Scientist: The target is riboflavin kinase from the Parcubacteria group, possibly one domain of it: MGIITIVGKLKSGRRIGRTIGFPTLNIPVSRVIKKDQWGVYFSLLKINGRIYPALTHLGPPKTFKLGRATCESYLLYFREKSPIIEVKKTLLLKLREIKNFPSIKELKKQIRQDVKAAKHFFGL

The starting minibinder is: MKAIKFLYKLFQAVFKELIKTGDKDEAKDLIEKFKKYVAKKAKKYKKNIKQYLKEFKTLYKALKELLK

Structure prediction before any mutation:
Amino acid sequence: MGIITIVGKLKSGRRIGRTIGFPTLNIPVSRVIKKDQWGVYFSLLKINGRIYPALTHLGPPKTFKLGRATCESYLLYFREKSPIIEVKKTLLLKLREIKNFPSIKELKKQIRQDVKAAKHFFGL
Amino acid sequence: MKAIKFLYKLFQAVFKELIKTGDKDEAKDLIEKFKKYVAKKAKKYKKNIKQYLKEFKTLYKALKELLK
């Protein structure tokens, strides 16, 4: 099993986003990510010196013009007030392959299942 | 597969402490303790040790890079 590390600096501090009720953090990926590395991973993120358990979606580029893989992380919790200027991500174990969902309802359902699995994996 | 389950329990302990401590010097010490515990326990599970040592070295390096 390979471990993937992704490092990103955010030129102009970024606020944590929210998707379907979970804190989320996207970063641009500067290196090539092969299709066999795509997936949803249990991961650890270092954000401004603190370590967070997360689920990371590493997947296809959103546009061919950019050509970069997407790297979106759903944090199990988040407590940082300061702007996010530096993120390191360590993808530990692929939980599942990328899926497309016909609705936000189906996406929420899958994310809740993924979070339950992540809590078990991290011993939380 | 018994060795993998045991090492998973050690990972969980490391993850919990990293989440608690962050990237402080204590976290670096924890990773070194983790490396030592893995080496000790791997001697007990002899036959598949080489493959698991490679995986642990990769994880150890990834955790060190995370804390830089």

All structures and outcomes here come from a prediction model, and real binding may differ.

What does Ile19→Val + Leu63→Ala + Leu66→Ile do to the binder?

Colleague: Predicted affinity falls, so the starting design stays. There, binder Ile19 rests on target Pro53, Leu66 lies against target Leu44 and Ile51, and Leu63 grazes that same Leu44. The variant has no reliable placement, so its contacts are unknown. Shortening two side chains and rebranching another probably loosens this hydrophobic fit.

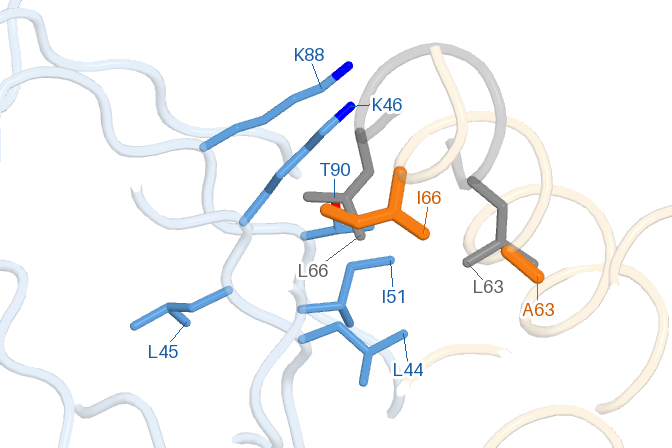
Leu66→Ile and Leu63→Ala, with old side chains gray, new ones orange, and target residues including Leu44 and Ile51 blue. These views use one predicted model apiece and draw its polar contacts as dashes; the text goes by what most predictions agree on, which may be fewer bonds.

Scientist: How about Tyr8→Ile + Glu55→Gly + Leu66→Trp?

Colleague: Computed binding goes down. The binder loses the Tyr8 ring that leans on target Phe121, and tryptophan may be too large for Leu66's place. Glu55 has no steady contact, but glycine could weaken its helix. These are inferences, since the new arrangement is uncertain.

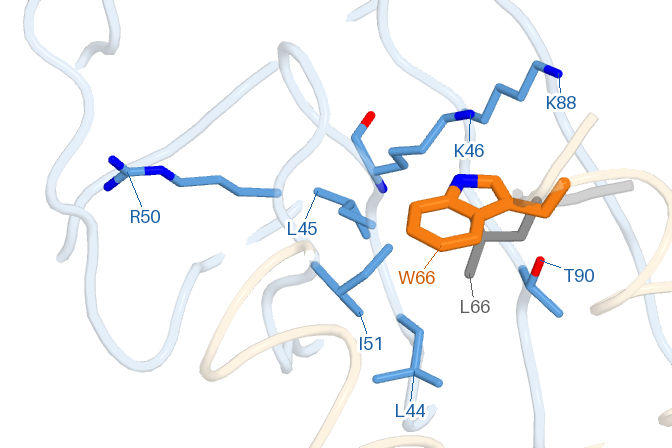
Leu66→Trp overlaid on the earlier pose, near target Leu44, Ile51 and Lys88.

Scientist: And Gln12→Tyr + Leu66→Trp?

Colleague: It is predicted to bind worse. Binder Gln12 hydrogen-bonds to the backbone of target His120 and Phe121, which a rigid tyrosine is unlikely to reproduce. No clear binding mode emerges. Both variants containing Trp66 lose, although neither isolates it.

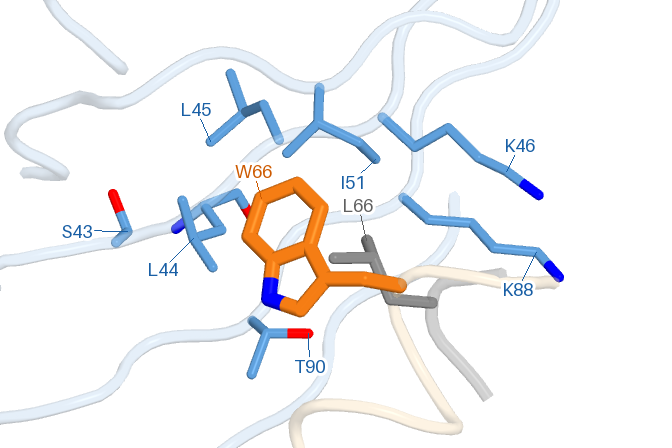
Leu66→Trp superimposed on the earlier pose, with target Leu44, Ile51 and Thr90.

Scientist: What happens with Leu59→Pro + Glu65→Val + Lys68→Arg?

Colleague: A large predicted loss. Binder Leu59 originally meets target Leu92, and Glu65 makes a backbone hydrogen bond to target Lys88, which Lys68 just brushes. The new contacts are unresolved, but proline is the likeliest cause: lacking an amide hydrogen, it could disrupt the third helix.

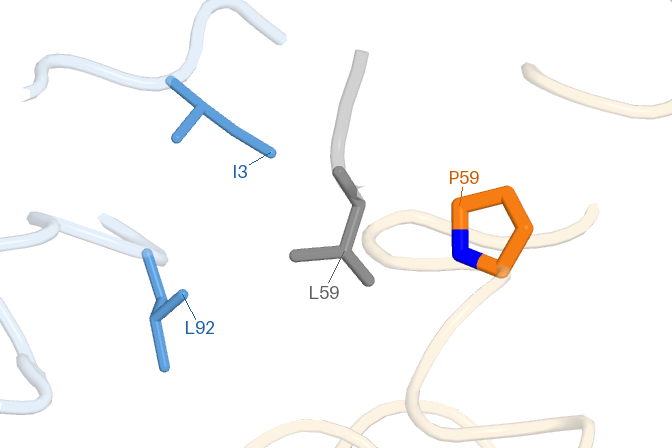
Leu59→Pro laid over the earlier pose, beside target Ile3 and Leu92.

Scientist: What about Phe15→Met + Ala62→Met?

Colleague: The pair is predicted to be damaging. Binder Phe15 nestles among target Leu44, Leu92, Phe121 and Phe122, while Ala62 touches target Ile3. The variant cannot be placed with confidence. Flexible methionine may fill the ring's space poorly and be too bulky at position 62.

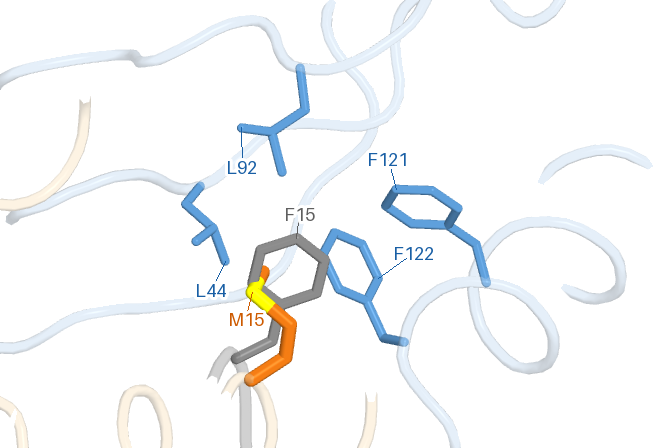
Phe15→Met among target Leu44, Leu92, Phe121 and Phe122.

Scientist: How does Gln12→Glu + Leu18→Val + Lys68→Leu fare?

Colleague: Predicted affinity falls, and the docking becomes uncertain. Glutamate keeps glutamine's shape, but its charged side chain cannot donate hydrogen bonds to backbone carbonyls. Valine may also fall short of target Ile51, which binder Leu18 reaches.

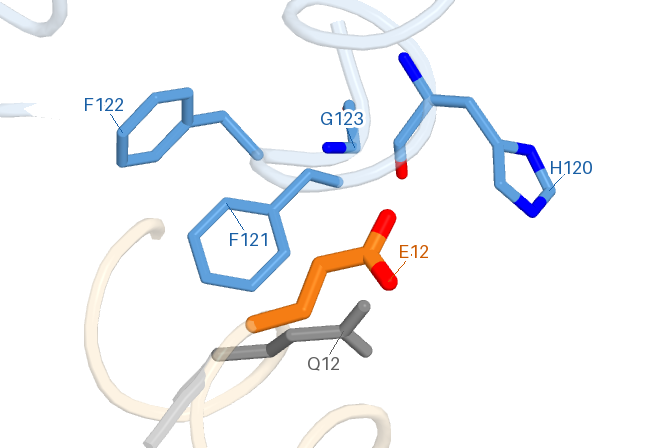
Gln12→Glu beside target His120, Phe121, Phe122 and Gly123.

Scientist: And Ala13→Lys + Phe15→His + Lys68→Glu?

Colleague: That gives a predicted loss, with no dependable picture of the complex. Binder Ala13 and Lys68 have little or no contact to lose, so suspicion falls on position 15. Histidine keeps a ring, but a smaller, more polar one that probably suits the target's oily cluster less well.

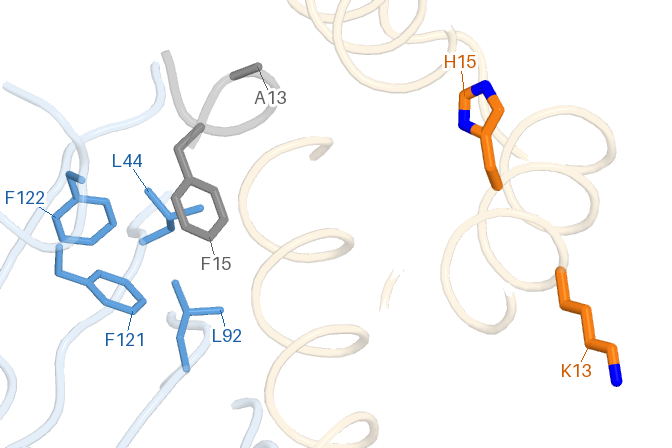
Phe15→His and Ala13→Lys overlaid on the earlier pose, with target Leu44, Leu92, Phe121 and Phe122.

Scientist: What comes of Lys16→Glu + Asp23→Ala?

Colleague: Computed binding goes down. Binder Lys16 lies against target Gly123 and hydrogen-bonds to its backbone, whereas Asp23 sits in a loop with no regular partner. Glutamate would probably forfeit that bond, although the variant's geometry is too uncertain to tell.

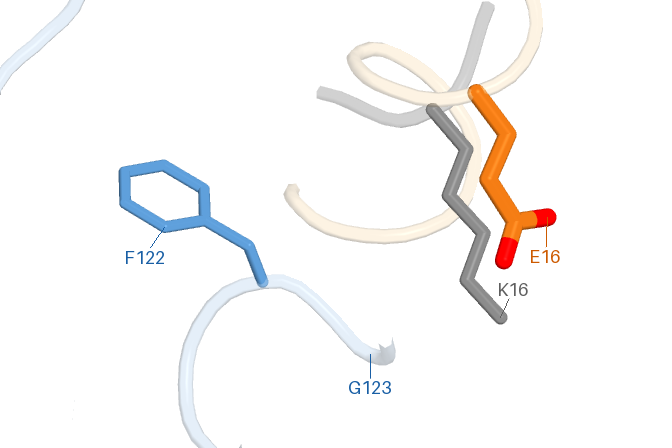
Lys16→Glu near target Phe122 and Gly123.

Scientist: What does Tyr8→Thr + Leu18→Ala do?

Colleague: This variant is predicted to bind worse, and it finds no settled position. Both mutations shrink side chains on the binder's first helix, plausibly leaving target Phe121 and Ile51 less covered.

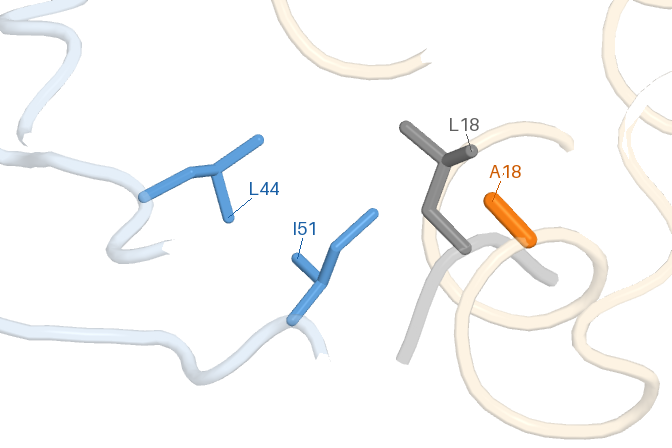
Leu18→Ala beside target Leu44 and Ile51.

Scientist: How about Gln12→Asn + Asp23→Asn + Leu63→Ser?

Colleague: Predicted affinity falls, with no trustworthy contacts to compare. Asparagine retains the amide of binder Gln12 but is one carbon shorter, so it may miss the target backbone. Serine at 63 also puts a polar group near target Leu44 and could weaken the binder's own packing.

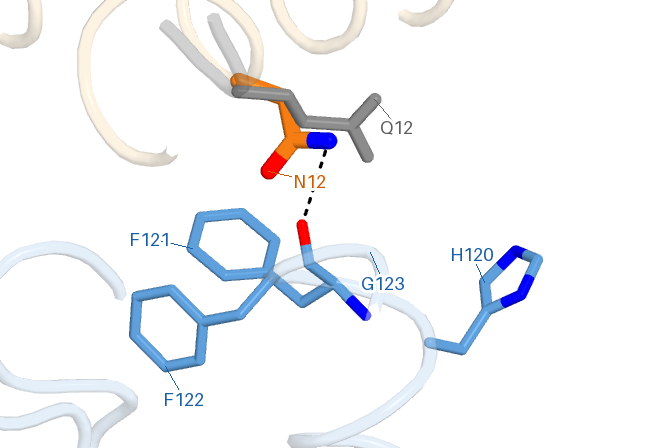
Gln12→Asn with target His120, Phe121 and Gly123.

Scientist: And Gln12→Glu + Gly22→Leu + Lys68→Arg?

Colleague: Together they are predicted to be damaging, and the binding mode is unclear. Glutamate again removes the side-chain donor at binder position 12. Gly22 has no steady target contact, but leucine there might strain the binder's loop.

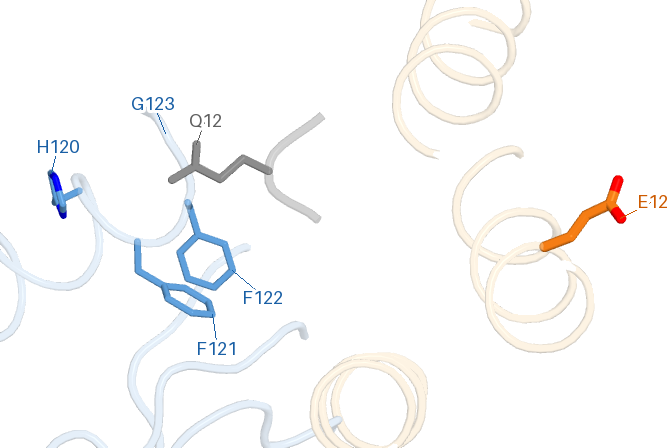
Gln12→Glu superimposed on the earlier pose, near target His120 and Phe121.

Scientist: What about Gln12→Tyr + Leu18→Gly?

Colleague: A predicted loss, leaving the starting sequence as the best design so far. The new contacts cannot be read reliably. Tyrosine replaces the amide that bonds to the target backbone, while glycine offers target Ile51 no side chain and may destabilize the binder's first helix.

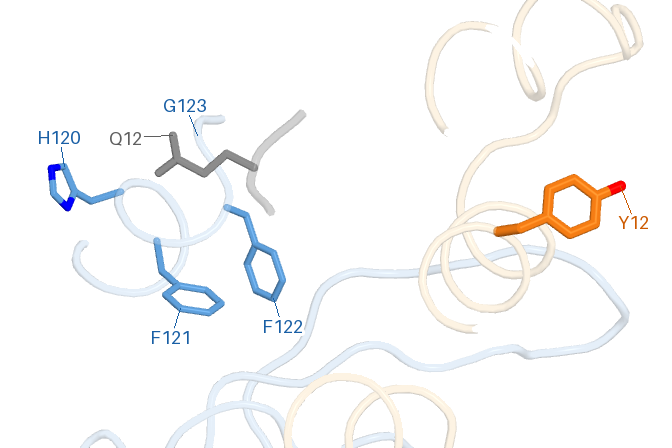
Gln12→Tyr laid over the earlier pose, with target His120, Phe121 and Phe122.

Scientist: What happens with Phe11→Met + Leu59→Ile?

Colleague: Predicted affinity rises sharply, making this the best design so far. Binder Phe11 has no steady target contact, but Met11 reaches target Phe121. Ile59 keeps leucine's contact with target Leu92 and adds Phe121 too, so both helices now close on that ring. Methionine's flexibility and isoleucine's different branching probably bury it better, though their separate contributions are unknown. Both mutations carry forward.

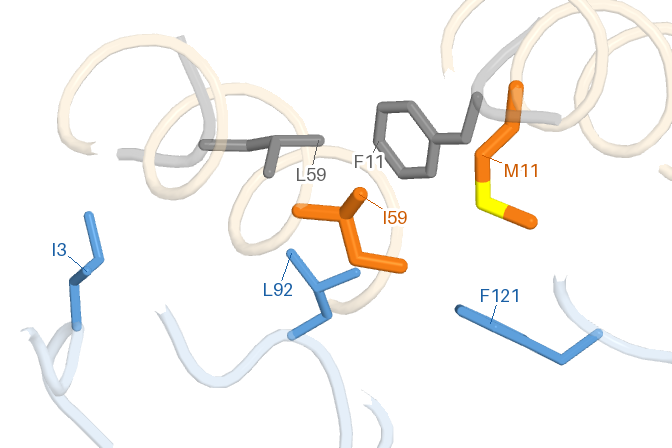
Leu59→Ile and Phe11→Met with target Ile3, Leu92 and Phe121.

Scientist: From there, what does Met11→Asp + Gln12→Met do?

Colleague: Computed binding goes down steeply, so neither is kept. The variant lacks a convincing placement. Aspartate puts a charge where binder Met11 meets target Phe121, and burying a charge is costly. Methionine at 12 cannot replace glutamine's hydrogen bonds to target His120 and Phe121. Either could explain the drop.

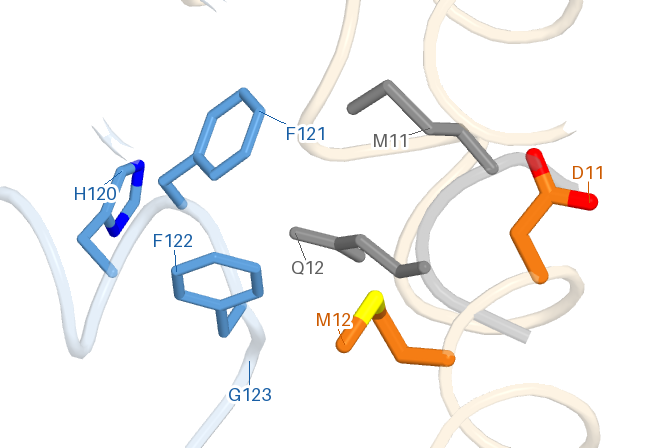
Gln12→Met and Met11→Asp near target His120, Phe121 and Gly123.

Scientist: How does Ile19→Met + Tyr45→Gly + Glu65→His fare?

Colleague: It brings a predicted gain, and all three join the best design so far. Binder Met19 keeps the contact with target Pro53 and extends to Tyr77, presumably through its greater length. His65 retains Glu65's contact with target Ile3 and its backbone hydrogen bond to target Lys88, and also rests against and hydrogen-bonds to target Thr5. A polar ring seems suited to that partly polar spot. Binder Leu66 gains a backbone hydrogen bond to Lys88 as well. Neither residue at binder position 45 has a steady contact, so its role is unexplained, and no single mutation can take the credit.

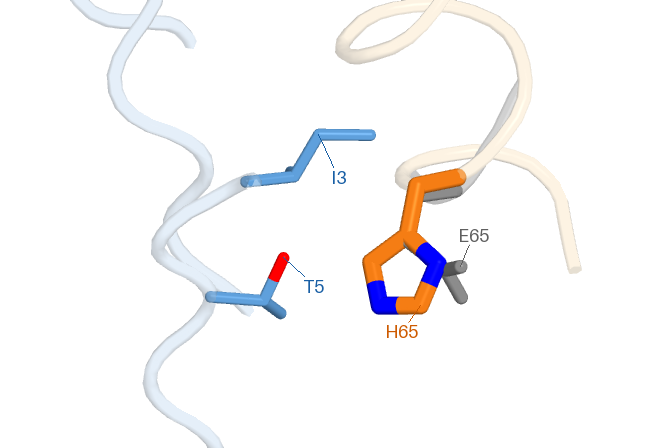
Glu65→His beside target Ile3 and Thr5.

Scientist: And Leu18→Ala + Lys24→Phe + Glu55→Gln?

Colleague: It is predicted to bind far worse and is set aside. In the best design so far, binder Leu18 touches target Ile51, Glu55 lies against target Leu93, and Lys24 has no steady partner. The variant's contacts are indeterminate. Every variant shortening Leu18 loses, suggesting its reach matters, but each includes other mutations.

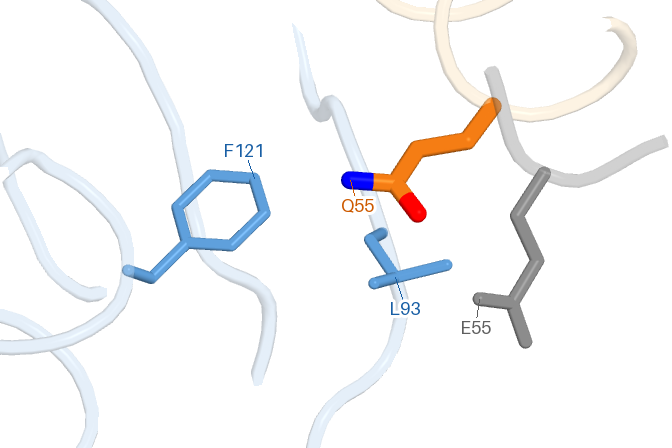
Glu55→Gln overlaid on the earlier pose, near target Leu93 and Phe121.

Scientist: Which design is best overall?

Colleague: The one carrying Phe11→Met + Ile19→Met + Tyr45→Gly + Leu59→Ile + Glu65→His. Its interface is confidently modelled, and it is predicted to bind far better than the start.

Its sequence is: MKAIKFLYKLMQAVFKELMKTGDKDEAKDLIEKFKKYVAKKAKKGKKNIKQYLKEFKTIYKALKHLLK

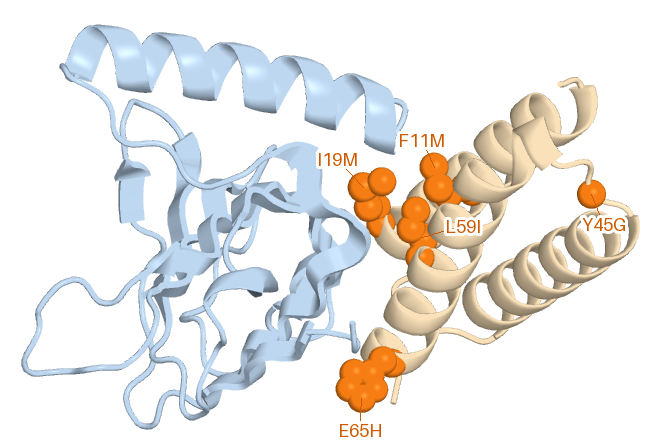
The final complex, with the target pale blue, the binder pale orange, and side chains that differ from the start as orange spheres.

Scientist: So what does this target want from a binder?

Colleague: The predictions favor two helices covering a hydrophobic patch, with hydrogen bonds around it. Binder Phe15 fills the space among target Leu44, Leu92, Phe121 and Phe122, while flexible Met11 and branched Ile59 enclose Phe121. Binder leucines 18 and 66 cover target Ile51, and the long Met19 spans target Pro53 and Tyr77.

For polar contacts, they favor binder Gln12 against the backbone of target His120 and Phe121, and binder His65 against target Thr5. The final model also has a salt bridge from binder Asp23 to target Lys46.

They disfavor polar or charged replacements at binder positions 11 and 15, substitutes for Gln12, shorter side chains at 18, tryptophan at 66 and proline within the third helix. Because the mutations always come in groups, each of these preferences remains an inference.